# Editing an antibody Fv against a hemerythrin domain-containing protein

The target is a hemerythrin domain-containing protein from the Terrabacteria group.

Target sequence: MCEYCGCRRIPEIERLGREHESIVEIADEAYAQRDDRAARNALLDRLREALVPHAEREERGVFAEARRVGMGGWYVADLEDDHRRFKEVLDDPASLDVPAMVRLLEDLDRHIAIEEYEVFPAAVARFDEDQWNAIDARG

Starting Fv, numbered sequentially along each chain: VH: EVQLVQSGAEVKKPGESLRISCKGSGYKSKRYYITWVRQMPGKGLEWMGRIYSRYSYTNYSPSFQGHVTISADKSISTAYLQWSSLKASDTAMYYCARSSEKLLSVQVYWGQGTLVTVSS VL: DIQMTQSPSSLSASVGDRVTITCRASQSVRFYLNWYQQKPGKAPKLLIYAIFNLQSGVPSRFSGSGSGTDFTLTISSLQPEDFATYYCQQTISSDSITFGQGTKVEIK

Modelled complex:
């Protein structure tokens, strides 16, 4: 299996990886500010603003192509369910106590790990140039 | 190679305190869980709780909440399991286990176990 | 809490037999189902993660299957070194993890 790293420079995977890095940085700041409710909630709003377009890009791009070619069907369905749950929880950050927020952030880390270590390497190994061009065309 | 080395066997009396340790080596990742698992003599595996290294945040099984404390000292790559007051029913083998960065949901690496005997 | 029930509690089989162990969850655990092997006096060892993925170094005679609430570990041709206790585990949530009660496999 192709390992997700800098050795394969597929533009879409590089973009998604940079978006993961940005999402993780915001999550780290939200955790650091967990006892300052106003600052924490502002950071959780920023997390949602980064996560929603990122999730939509994954779903219309890599995940859609994975479904079309029968790759990782159970991964993809469960990852899309995670996206819905994250968006729903982040719609009301004021309702989260610290334990609930930390659970969300840990679940996000687990979710990103599945994408980076299972889904993206499988896509790099299996998708041809036409599939990557189709993904790029969807933006 | 990732290794987890646990502290040695303990013989204690009810009411005594105890802290056992799990020292890790051979890894650079900052994203992993350390999990503690109890196995009573002749019984199966029981999840006790875990600490996530990145946030230093702990969670416990309801059966162990308030009875044990899980902690870590990141400067020496060591996790701890601690009782303030042991019971005879705490007699068991205790394992620490660690996830990998790839497999955060899974106990990939296991310590050798620490036998704790609590008897009056 | 999600209960994990294994069946059978123990079994005896001959070298070369096909062995099947089942695990049932009280509610869906999606793909967060793992299998461990524990030999007497040893720490558990990961065999299978995410229902059917073999951990590195695990022989291909081991396989996993199932979905949602019903899962199976299969040993296609039992070997003498497979004498052990096998545990399923769910890890769907980062704050709740449950093992099955275990299945002891004895070689005839």
């Amino acid at each position: 299996m192709c390992e997700y790293c800098g050795c394969r420079r597929i533009p879409e995977i590089e973009r998604l990886g940079r978006e993961h890095e940005s999402i993780v940085e915001i999550a780290d700041e939200a955790y650091a500010q967990r006892d300052d409710r106003a600052a924490r909630n502002a950071l959780l709003d920023r997390l949602r603003e980064a996560l929603v377009p990122h999730a939509e890009r994954e779903e219309r791009g890599v995940f859609a192509e994975a479904r079309r070619v029968g790759m990782g069907g159970w991964y993809v369905a469960d990852l899309e369910d995670d996206h819905r749950r994250f968006k729903e929880v982040l719609d009301d950050p004021a309702s989260l106590d610290v334990p609930a927020m930390v659970r969300l952030l840990e679940d996000l880390d687990r979710h990103i790990a599945i994408e980076e270590y299972e889904v993206f390497p499988a896509a790099v190994a299996r998708f041809d140039e036409d599939q990557w061009n189709a993904i790029d065309a969807r933006g | 190679e990732v290794q987890l080395v646990q502290s040695g066997a303990e013989v204690k009396k009810p009411g005594e305190s105890l802290r056992i340790s799990c020292k890790g080596s051979g890894y650079k990742s900052k994203r992993y869980y350390i999990t503690w698992v109890r196995q009573m003599p002749g019984k199966g595996l029981e999840w006790m709780g875990r600490i996530y290294s990145r946030y230093s945040y702990t969670n416990y099984s309801p059966s162990f909440q308030g009875h044990v404390t899980i902690s870590a000292d990141k400067s020496i790559s060591t996790a701890y399991l601690q009782w303030s007051s042991l019971k005879a029913s705490d007699t068991a083998m205790y394992y620490c286990a660690r996830s990998s960065e790839k497999l955060l949901s899974v106990q990939v690496y296991w310590g050798q176990g620490t036998l704790v005997t609590v008897s009056s | 809490d999600i209960q994990m029930t294994q069946s059978p509690s123990s079994l005896s089989a001959s070298v070369g037999d096909r062995v099947t162990i089942t695990c049932r969850a009280s509610q869906s655990v999606r793909f967060y189902l793992n299998w461990y092997q524990q030999k007497p006096g040893k720490a558990p060892k990961l065999l299978i993660y995410a229902i059917f993925n073999l951990q590195s170094g695990v022989p291909s005679r081991f396989s996993g299957s199932g979905s949602g609430t019903d899962f199976t570990l299969t040993i296609s041709s039992l070997q003498p070194e497979d004498f052990a206790t096998y545990y399923c585990q769910q890890t769907i949530s980062s704050d709740s993890i449950t093992f099955g009660q275990g299945t002891k496999v004895e070689i005839k």

All structures and binding effects described here are computed, and however believable, none has been measured.

## Round 1: VH R54N and Y55L

With VH R54N and Y55L, the modelled interface deteriorates sharply, and the starting Fv remains the reference.

In CDR-H2, Arg54 forms salt bridges with target Asp28 and Asp109 and hydrogen-bonds to the Val24 backbone. Its neighbour Tyr55 rests against target Tyr31, Leu105 and Glu106. The variant cannot be placed reliably, so its contacts are unknown. Removing a positive charge and a broad ring together may leave this loop too little to hold.

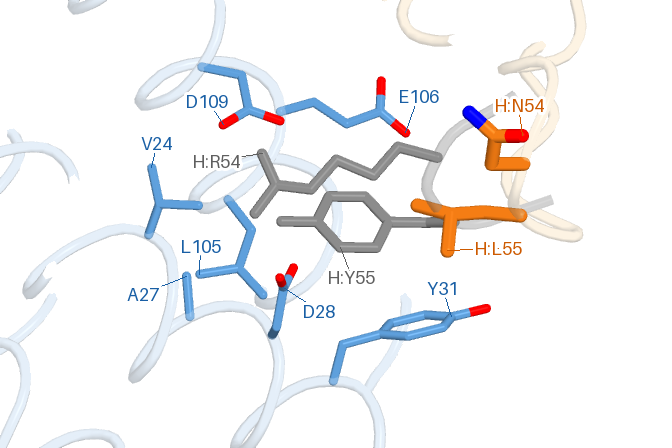
VH R54N and Y55L, overlaid on the earlier pose near target Asp28, Tyr31, Leu105 and Asp109, with old side chains gray, new ones orange and target residues blue. Only one of the repeated predictions is pictured each time, with dashes for its possible hydrogen bonds; the text follows the consensus of the predictions, so the two can differ.

## Round 2: VL F52Y and S93R

VL F52Y and S93R together outperform the reference in silico, and both are carried forward.

In CDR-L2, Phe52 lies against target Trp74, whereas Tyr52 finds no lasting partner. In CDR-L3, Ser93 only grazes target Arg110, and Arg93 brings its charge near target Arg103, normally an unfavorable pairing. VL Tyr32 gains contact with target Arg110, but the edited residues' own contacts do not explain the improvement.

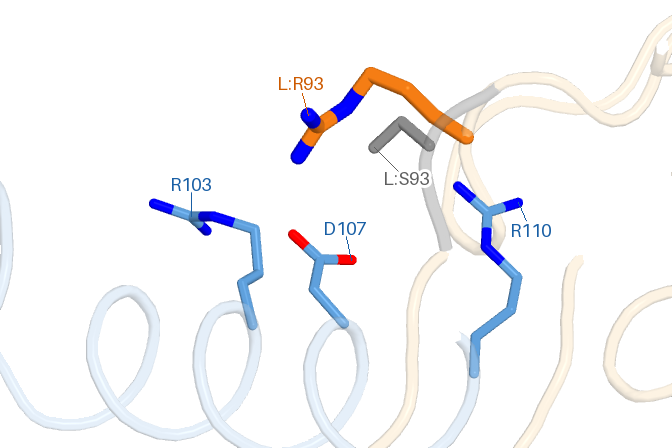
VL S93R beside target Arg103, Asp107 and Arg110.

## Round 3: VH Y57N, VL F31M and N53K

The predicted effect of VH Y57N with VL F31M and N53K is positive, making this the new reference.

In CDR-H2, Asn57 keeps the tyrosine's contact with target Val102, gives up Pro99 and adds a hydrogen bond to Glu106. In CDR-L1, Met31 touches only target Tyr75, where Phe31 also reaches Trp74 and Asp78. In CDR-L2, Lys53 replaces a largely unengaged asparagine and forms a salt bridge with target Glu118. The new bonds to acidic side chains plausibly outweigh the lost packing, though no single edit can be credited.

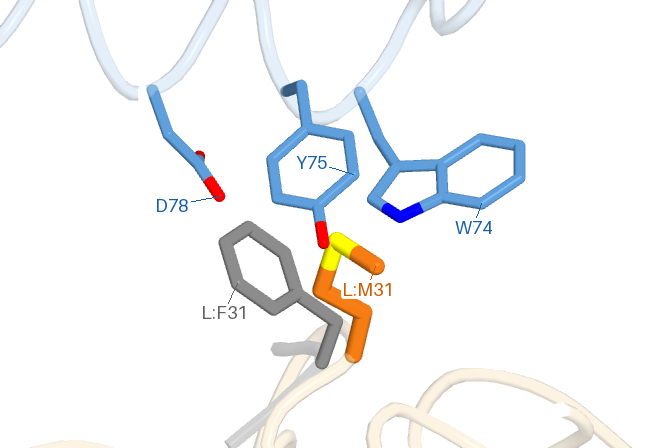
VL F31M beside target Trp74, Tyr75 and Asp78.

## Round 4: VH R54K and Y55A

VH R54K with Y55A underperforms badly in silico, so neither edit is kept.

Lys54 preserves the salt bridges to target Asp28 and Asp109 but loses the hydrogen bond to Val24. Ala55 still touches target Tyr31 and Val102, yet no longer reaches Leu105 or Glu106, and its backbone bond to Tyr31 disappears. Because the charge pairing survives, the missing ring is the likelier cause.

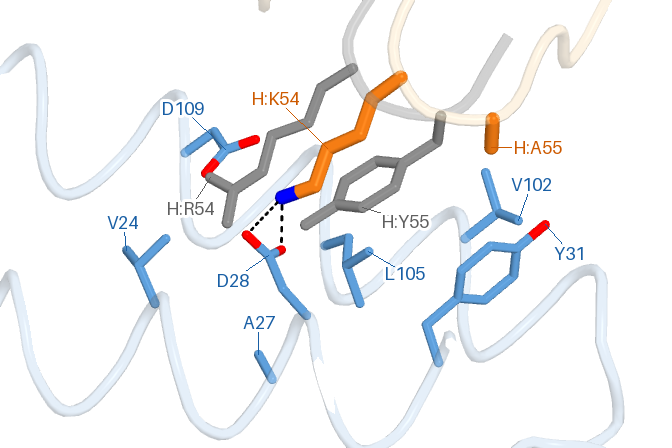
VH R54K and Y55A among target Val24, Asp28, Tyr31, Val102, Leu105 and Asp109.

## Round 5: VH R54H and VL R30G

The modelled interface improves with VH R54H and VL R30G, and this variant becomes the reference.

VH His54 replaces the arginine's salt bridges and Val24 bond with a hydrogen bond to target Asp28, while VH Arg31 in CDR-H1 picks up a salt bridge to that same aspartate. VL Gly30 surrenders the salt bridge to target Asp78, but the backbone of VL Met31 now hydrogen-bonds to Asp78 and VL Tyr32 settles against it. Both arginines appear dispensable, perhaps because neighbouring residues can take over their partners.

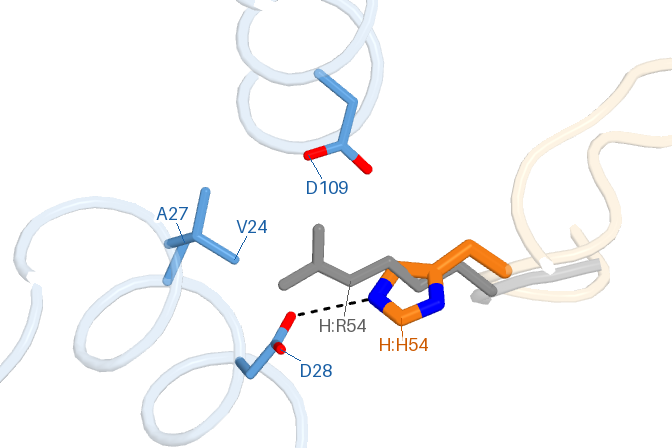
VH R54H near target Val24, Ala27, Asp28 and Asp109.

## Round 6: VH E101W and S105K, VL Y52N

Combining VH E101W and S105K with VL Y52N has a strongly negative predicted effect, and the reference stands.

In CDR-H3, Trp101 lies against target Asp109 and Ala113 instead of Tyr117, the glutamate's partner. Lys105 loses the serine's hydrogen bond to target Arg110 and merely brushes Glu118. VH Leu104 also leaves target Arg110 and Ala113, suggesting that the larger side chains disturb the loop's seating on this helix. VL position 52 makes little contact either way.

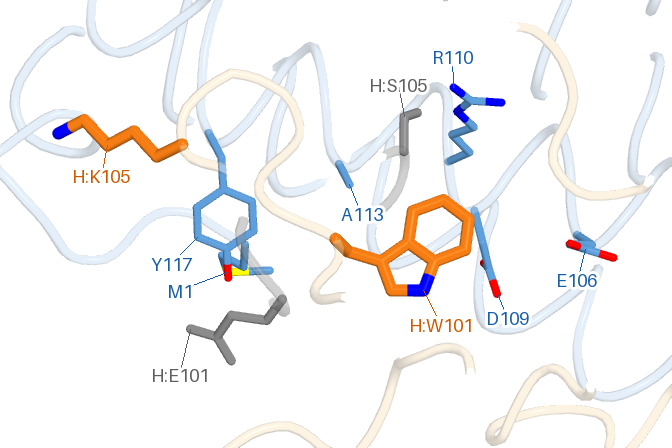
VH E101W and S105K near target Asp109, Arg110, Ala113 and Tyr117.

## Round 7: VH Y33R and VL G30E

VH Y33R and VL G30E underperform the reference in silico and are dropped.

In CDR-H1, Tyr33 hydrogen-bonds to target Glu106 and lies against both it and Arg110. Arg33 forms a salt bridge with Glu106 but brings positive charge close to Arg110. VL Glu30 has a similar problem, reaching from the glycine's position toward target Asp78 and Asp81. Repulsion at either site could explain the loss, and a neutral ring seems better suited to sitting between opposite charges.

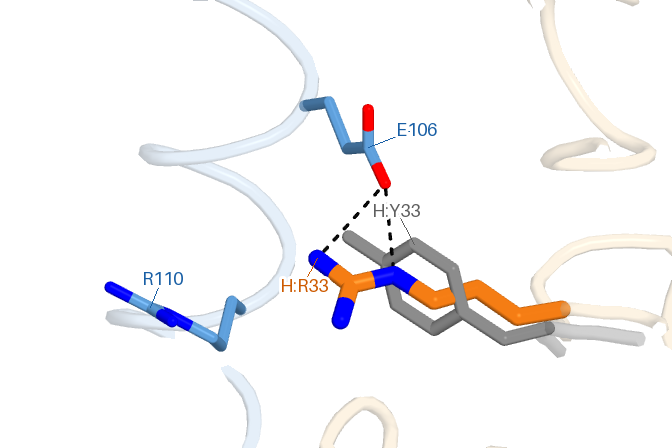
VH Y33R beside target Glu106 and Arg110.

## Round 8: VH H54A and VL K53N

Under VH H54A and VL K53N, the modelled interface deteriorates, leaving the reference unchanged.

VH Ala54 cannot make the histidine's hydrogen bond to target Asp28. VL Asn53, a return to the starting residue, only skims target Glu118 where lysine forms a salt bridge. Each edit removes a partner for a carboxylate, so either or both may be responsible.

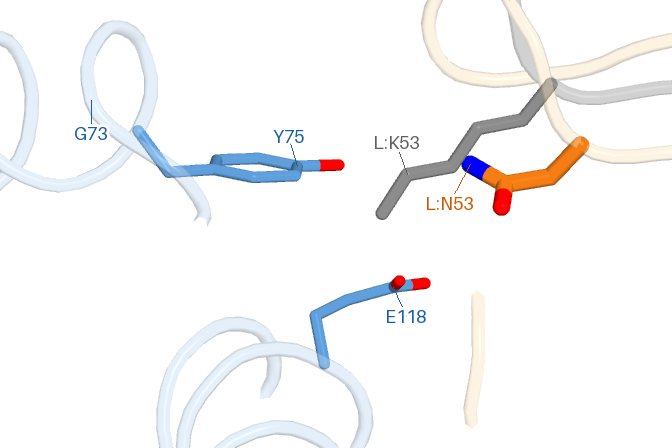
VL K53N near target Gly73, Tyr75 and Glu118.

## Round 9: VH Y52W and N57G, VL Y32F

The predicted effect is strongly negative for VH Y52W and N57G with VL Y32F, and none is retained.

Locally, little seems to change. VH Trp52 keeps the tyrosine's contacts with target Glu106 and Asp109. VH Gly57 loses target Val102 but bonds to Glu106 through its backbone. VL Phe32 retains target Tyr75, Asp78 and Ile114 and adds Arg110. However, the unedited VH Tyr33 loses its hold on target Glu106 and Arg110. A bulkier ring or a more flexible CDR-H2 may displace it.

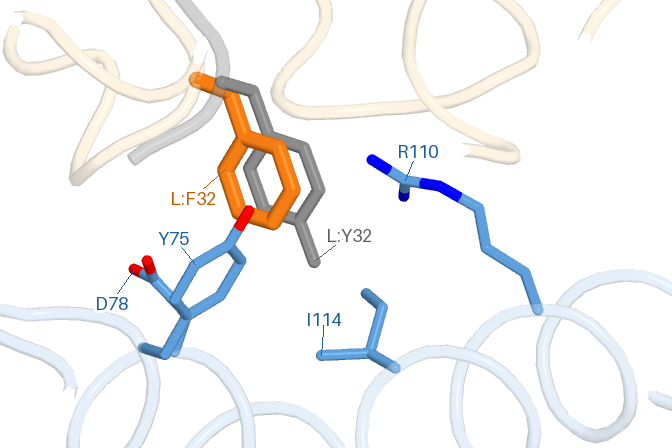
VL Y32F among target Tyr75, Asp78, Arg110 and Ile114.

## Round 10: VH Y55V and VL M31H

Paired with VL M31H, VH Y55V underperforms by a wide margin in silico, and the reference holds.

VH Val55 keeps the backbone bond to target Tyr31 but loses Val102 and Leu105. VL His31 trades target Tyr75 for contacts and hydrogen bonds with Trp74 and the Asp78 side chain. Elsewhere, VH Tyr33 and Ser105 both let go of target Arg110. The added polar bonds apparently cannot offset these losses.

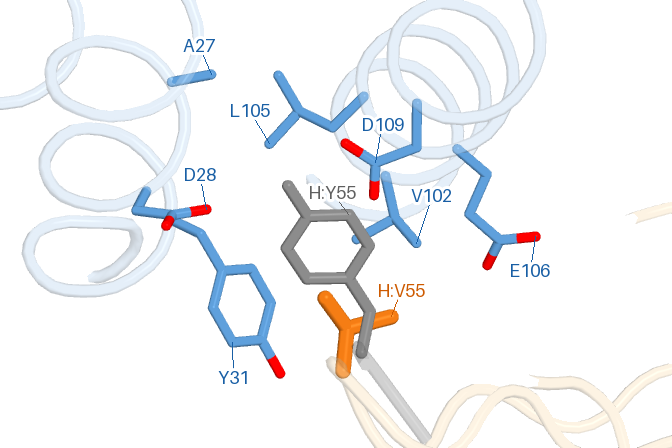
VH Y55V near target Tyr31, Val102, Leu105 and Glu106.

## Round 11: VH Y55A and N57Y

The modelled interface deteriorates severely with VH Y55A and N57Y, and both edits are discarded.

Ala55 makes only glancing contact with target Asp28 and Tyr31. The restored Tyr57 reaches target Tyr31 and Leu105, former partners of Tyr55, in place of Val102 and Glu106. The pose shifts, however, breaking the bonds from VH Arg31 to target Asp28 and from VH Tyr33 to target Glu106. A ring two positions along seems a poor substitute for one at 55.

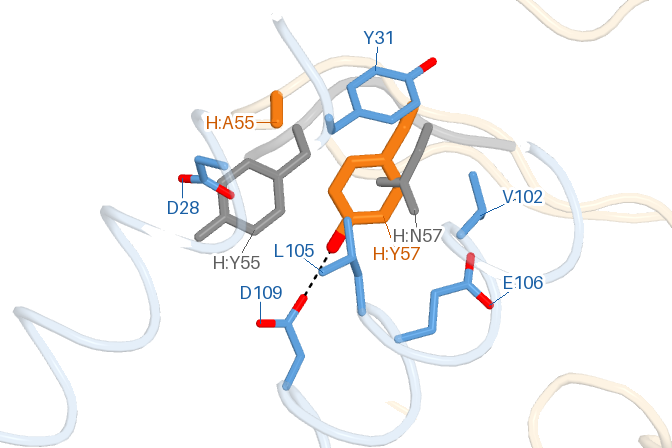
VH Y55A and N57Y near target Tyr31, Val102, Leu105 and Glu106, with the old binder overlaid on the new pose.

## Round 12: VH E101I and VL G30Y

VH E101I and VL G30Y have a negative predicted effect, so the reference is retained.

VL Tyr30 gains what glycine lacks, contact with target Trp74 and Asp78 and a hydrogen bond to Asp81. VH Ile101, like the earlier tryptophan, leaves target Tyr117 for Asp109 and Ala113, and VH Leu104 again loses target Arg110 and Ala113. The repetition suggests that a hydrophobic residue at 101 competes with Leu104 for the same surface.

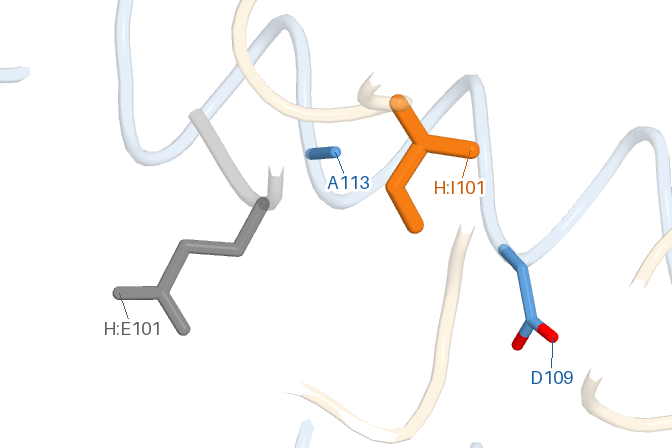
VH E101I near target Asp109 and Ala113, with the old binder overlaid on the new pose.

## Round 13: VH Y55E and VL G30K

In silico, VH Y55E with VL G30K underperforms drastically and is set aside.

No dependable pose emerges. VL Lys30 could in principle pair with target Asp78, which glycine hardly reaches. VH Glu55, though, would put a carboxylate on the nonpolar patch of target Tyr31, Val102 and Leu105, with Glu106 close by, making it the more probable cause.

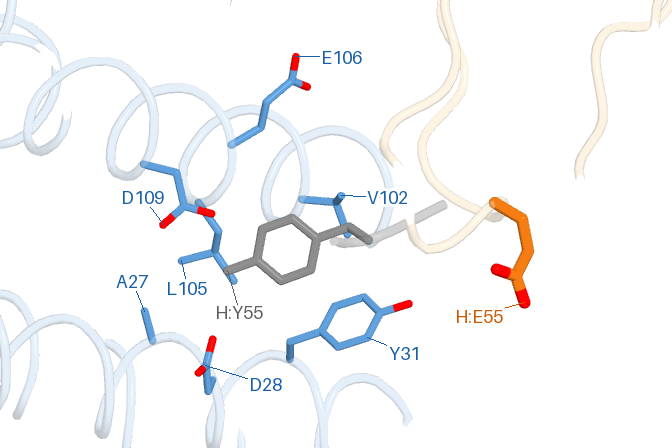
VH Y55E overlaid on the earlier pose, near target Tyr31, Val102, Leu105 and Glu106.

## Round 14: VH Y55N, VL G30E and I92F

With VH Y55N plus VL G30E and I92F, the predicted effect is again strongly negative, and no edit is adopted.

The variant's placement is too uncertain to assign contacts. VH Asn55 would cover less of the tyrosine's patch, and VL Glu30 may again face acidic target residues. VL Ile92 in CDR-L3 scarcely meets target Arg110, and the effect of phenylalanine there cannot be separated out.

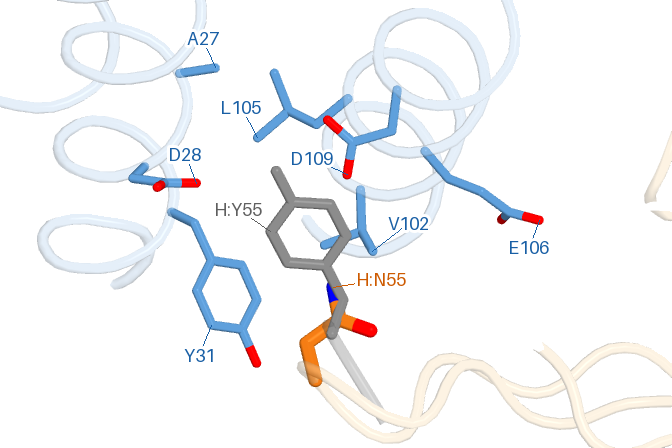
VH Y55N overlaid on the earlier pose, near target Asp28, Tyr31, Val102 and Leu105.

## Round 15: VH Y55V and VL K53S

VH Y55V and VL K53S make the modelled interface deteriorate steeply, and the reference stays.

VH Val55 holds on to target Tyr31 alone, losing Val102, Leu105 and Glu106. VL Ser53 gives up the salt bridge to target Glu118. Round 8 also loses that bridge but suffers less, which points toward the tyrosine replacement as the larger cost.

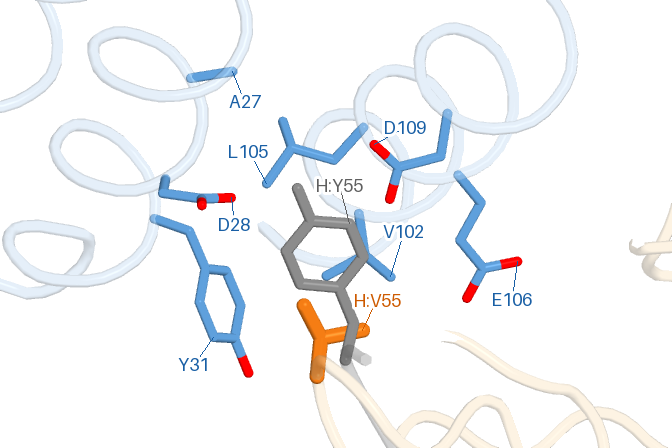
VH Y55V among target Tyr31, Val102, Leu105 and Glu106.

## The resulting design

The best design comes from round 5 and carries VH R54H and Y57N with VL R30G, F31M, F52Y, N53K and S93R. It far outperforms the starting Fv in silico, and its interface is predicted with confidence.

Final sequence: VH: EVQLVQSGAEVKKPGESLRISCKGSGYKSKRYYITWVRQMPGKGLEWMGRIYSHYSNTNYSPSFQGHVTISADKSISTAYLQWSSLKASDTAMYYCARSSEKLLSVQVYWGQGTLVTVSS VL: DIQMTQSPSSLSASVGDRVTITCRASQSVGMYLNWYQQKPGKAPKLLIYAIYKLQSGVPSRFSGSGSGTDFTLTISSLQPEDFATYYCQQTIRSDSITFGQGTKVEIK

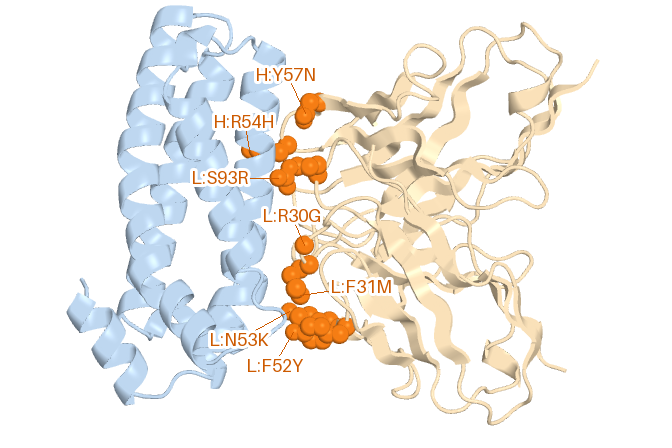
The final complex, with the target pale blue, the binder pale orange and side chains that differ from the start as orange spheres.

## What this target wants from a binder

Most consistently, the predictions favor tyrosine at VH 55, covering target Tyr31, Val102, Leu105 and Glu106. Every variant replacing it fares far worse, although each also carries another edit.

They also favor hydrogen-bond donors and positive charges facing the target's acidic residues. VH Arg31, Tyr52 and His54 share target Asp28 and Asp109. VH Tyr33, Arg50 and Asn57 and VL Ser94 surround target Glu106, and VL Lys53 pairs with target Glu118. Packing completes the interface, with VH Leu104 against target Arg110 and Ala113, and VL Met31 and Tyr32 around target Tyr75 and Asp78. Glycine suffices at VL 30.

The predictions disfavor smaller or acidic residues at VH 55, large hydrophobic ones at VH 101, arginine at VH 33 and glutamate at VL 30, all judged in combination with other edits. Added contacts tend not to pay when they come with a loosened hold by VH Tyr33 or Leu104 on the helix bearing target Glu106, Arg110 and Ala113.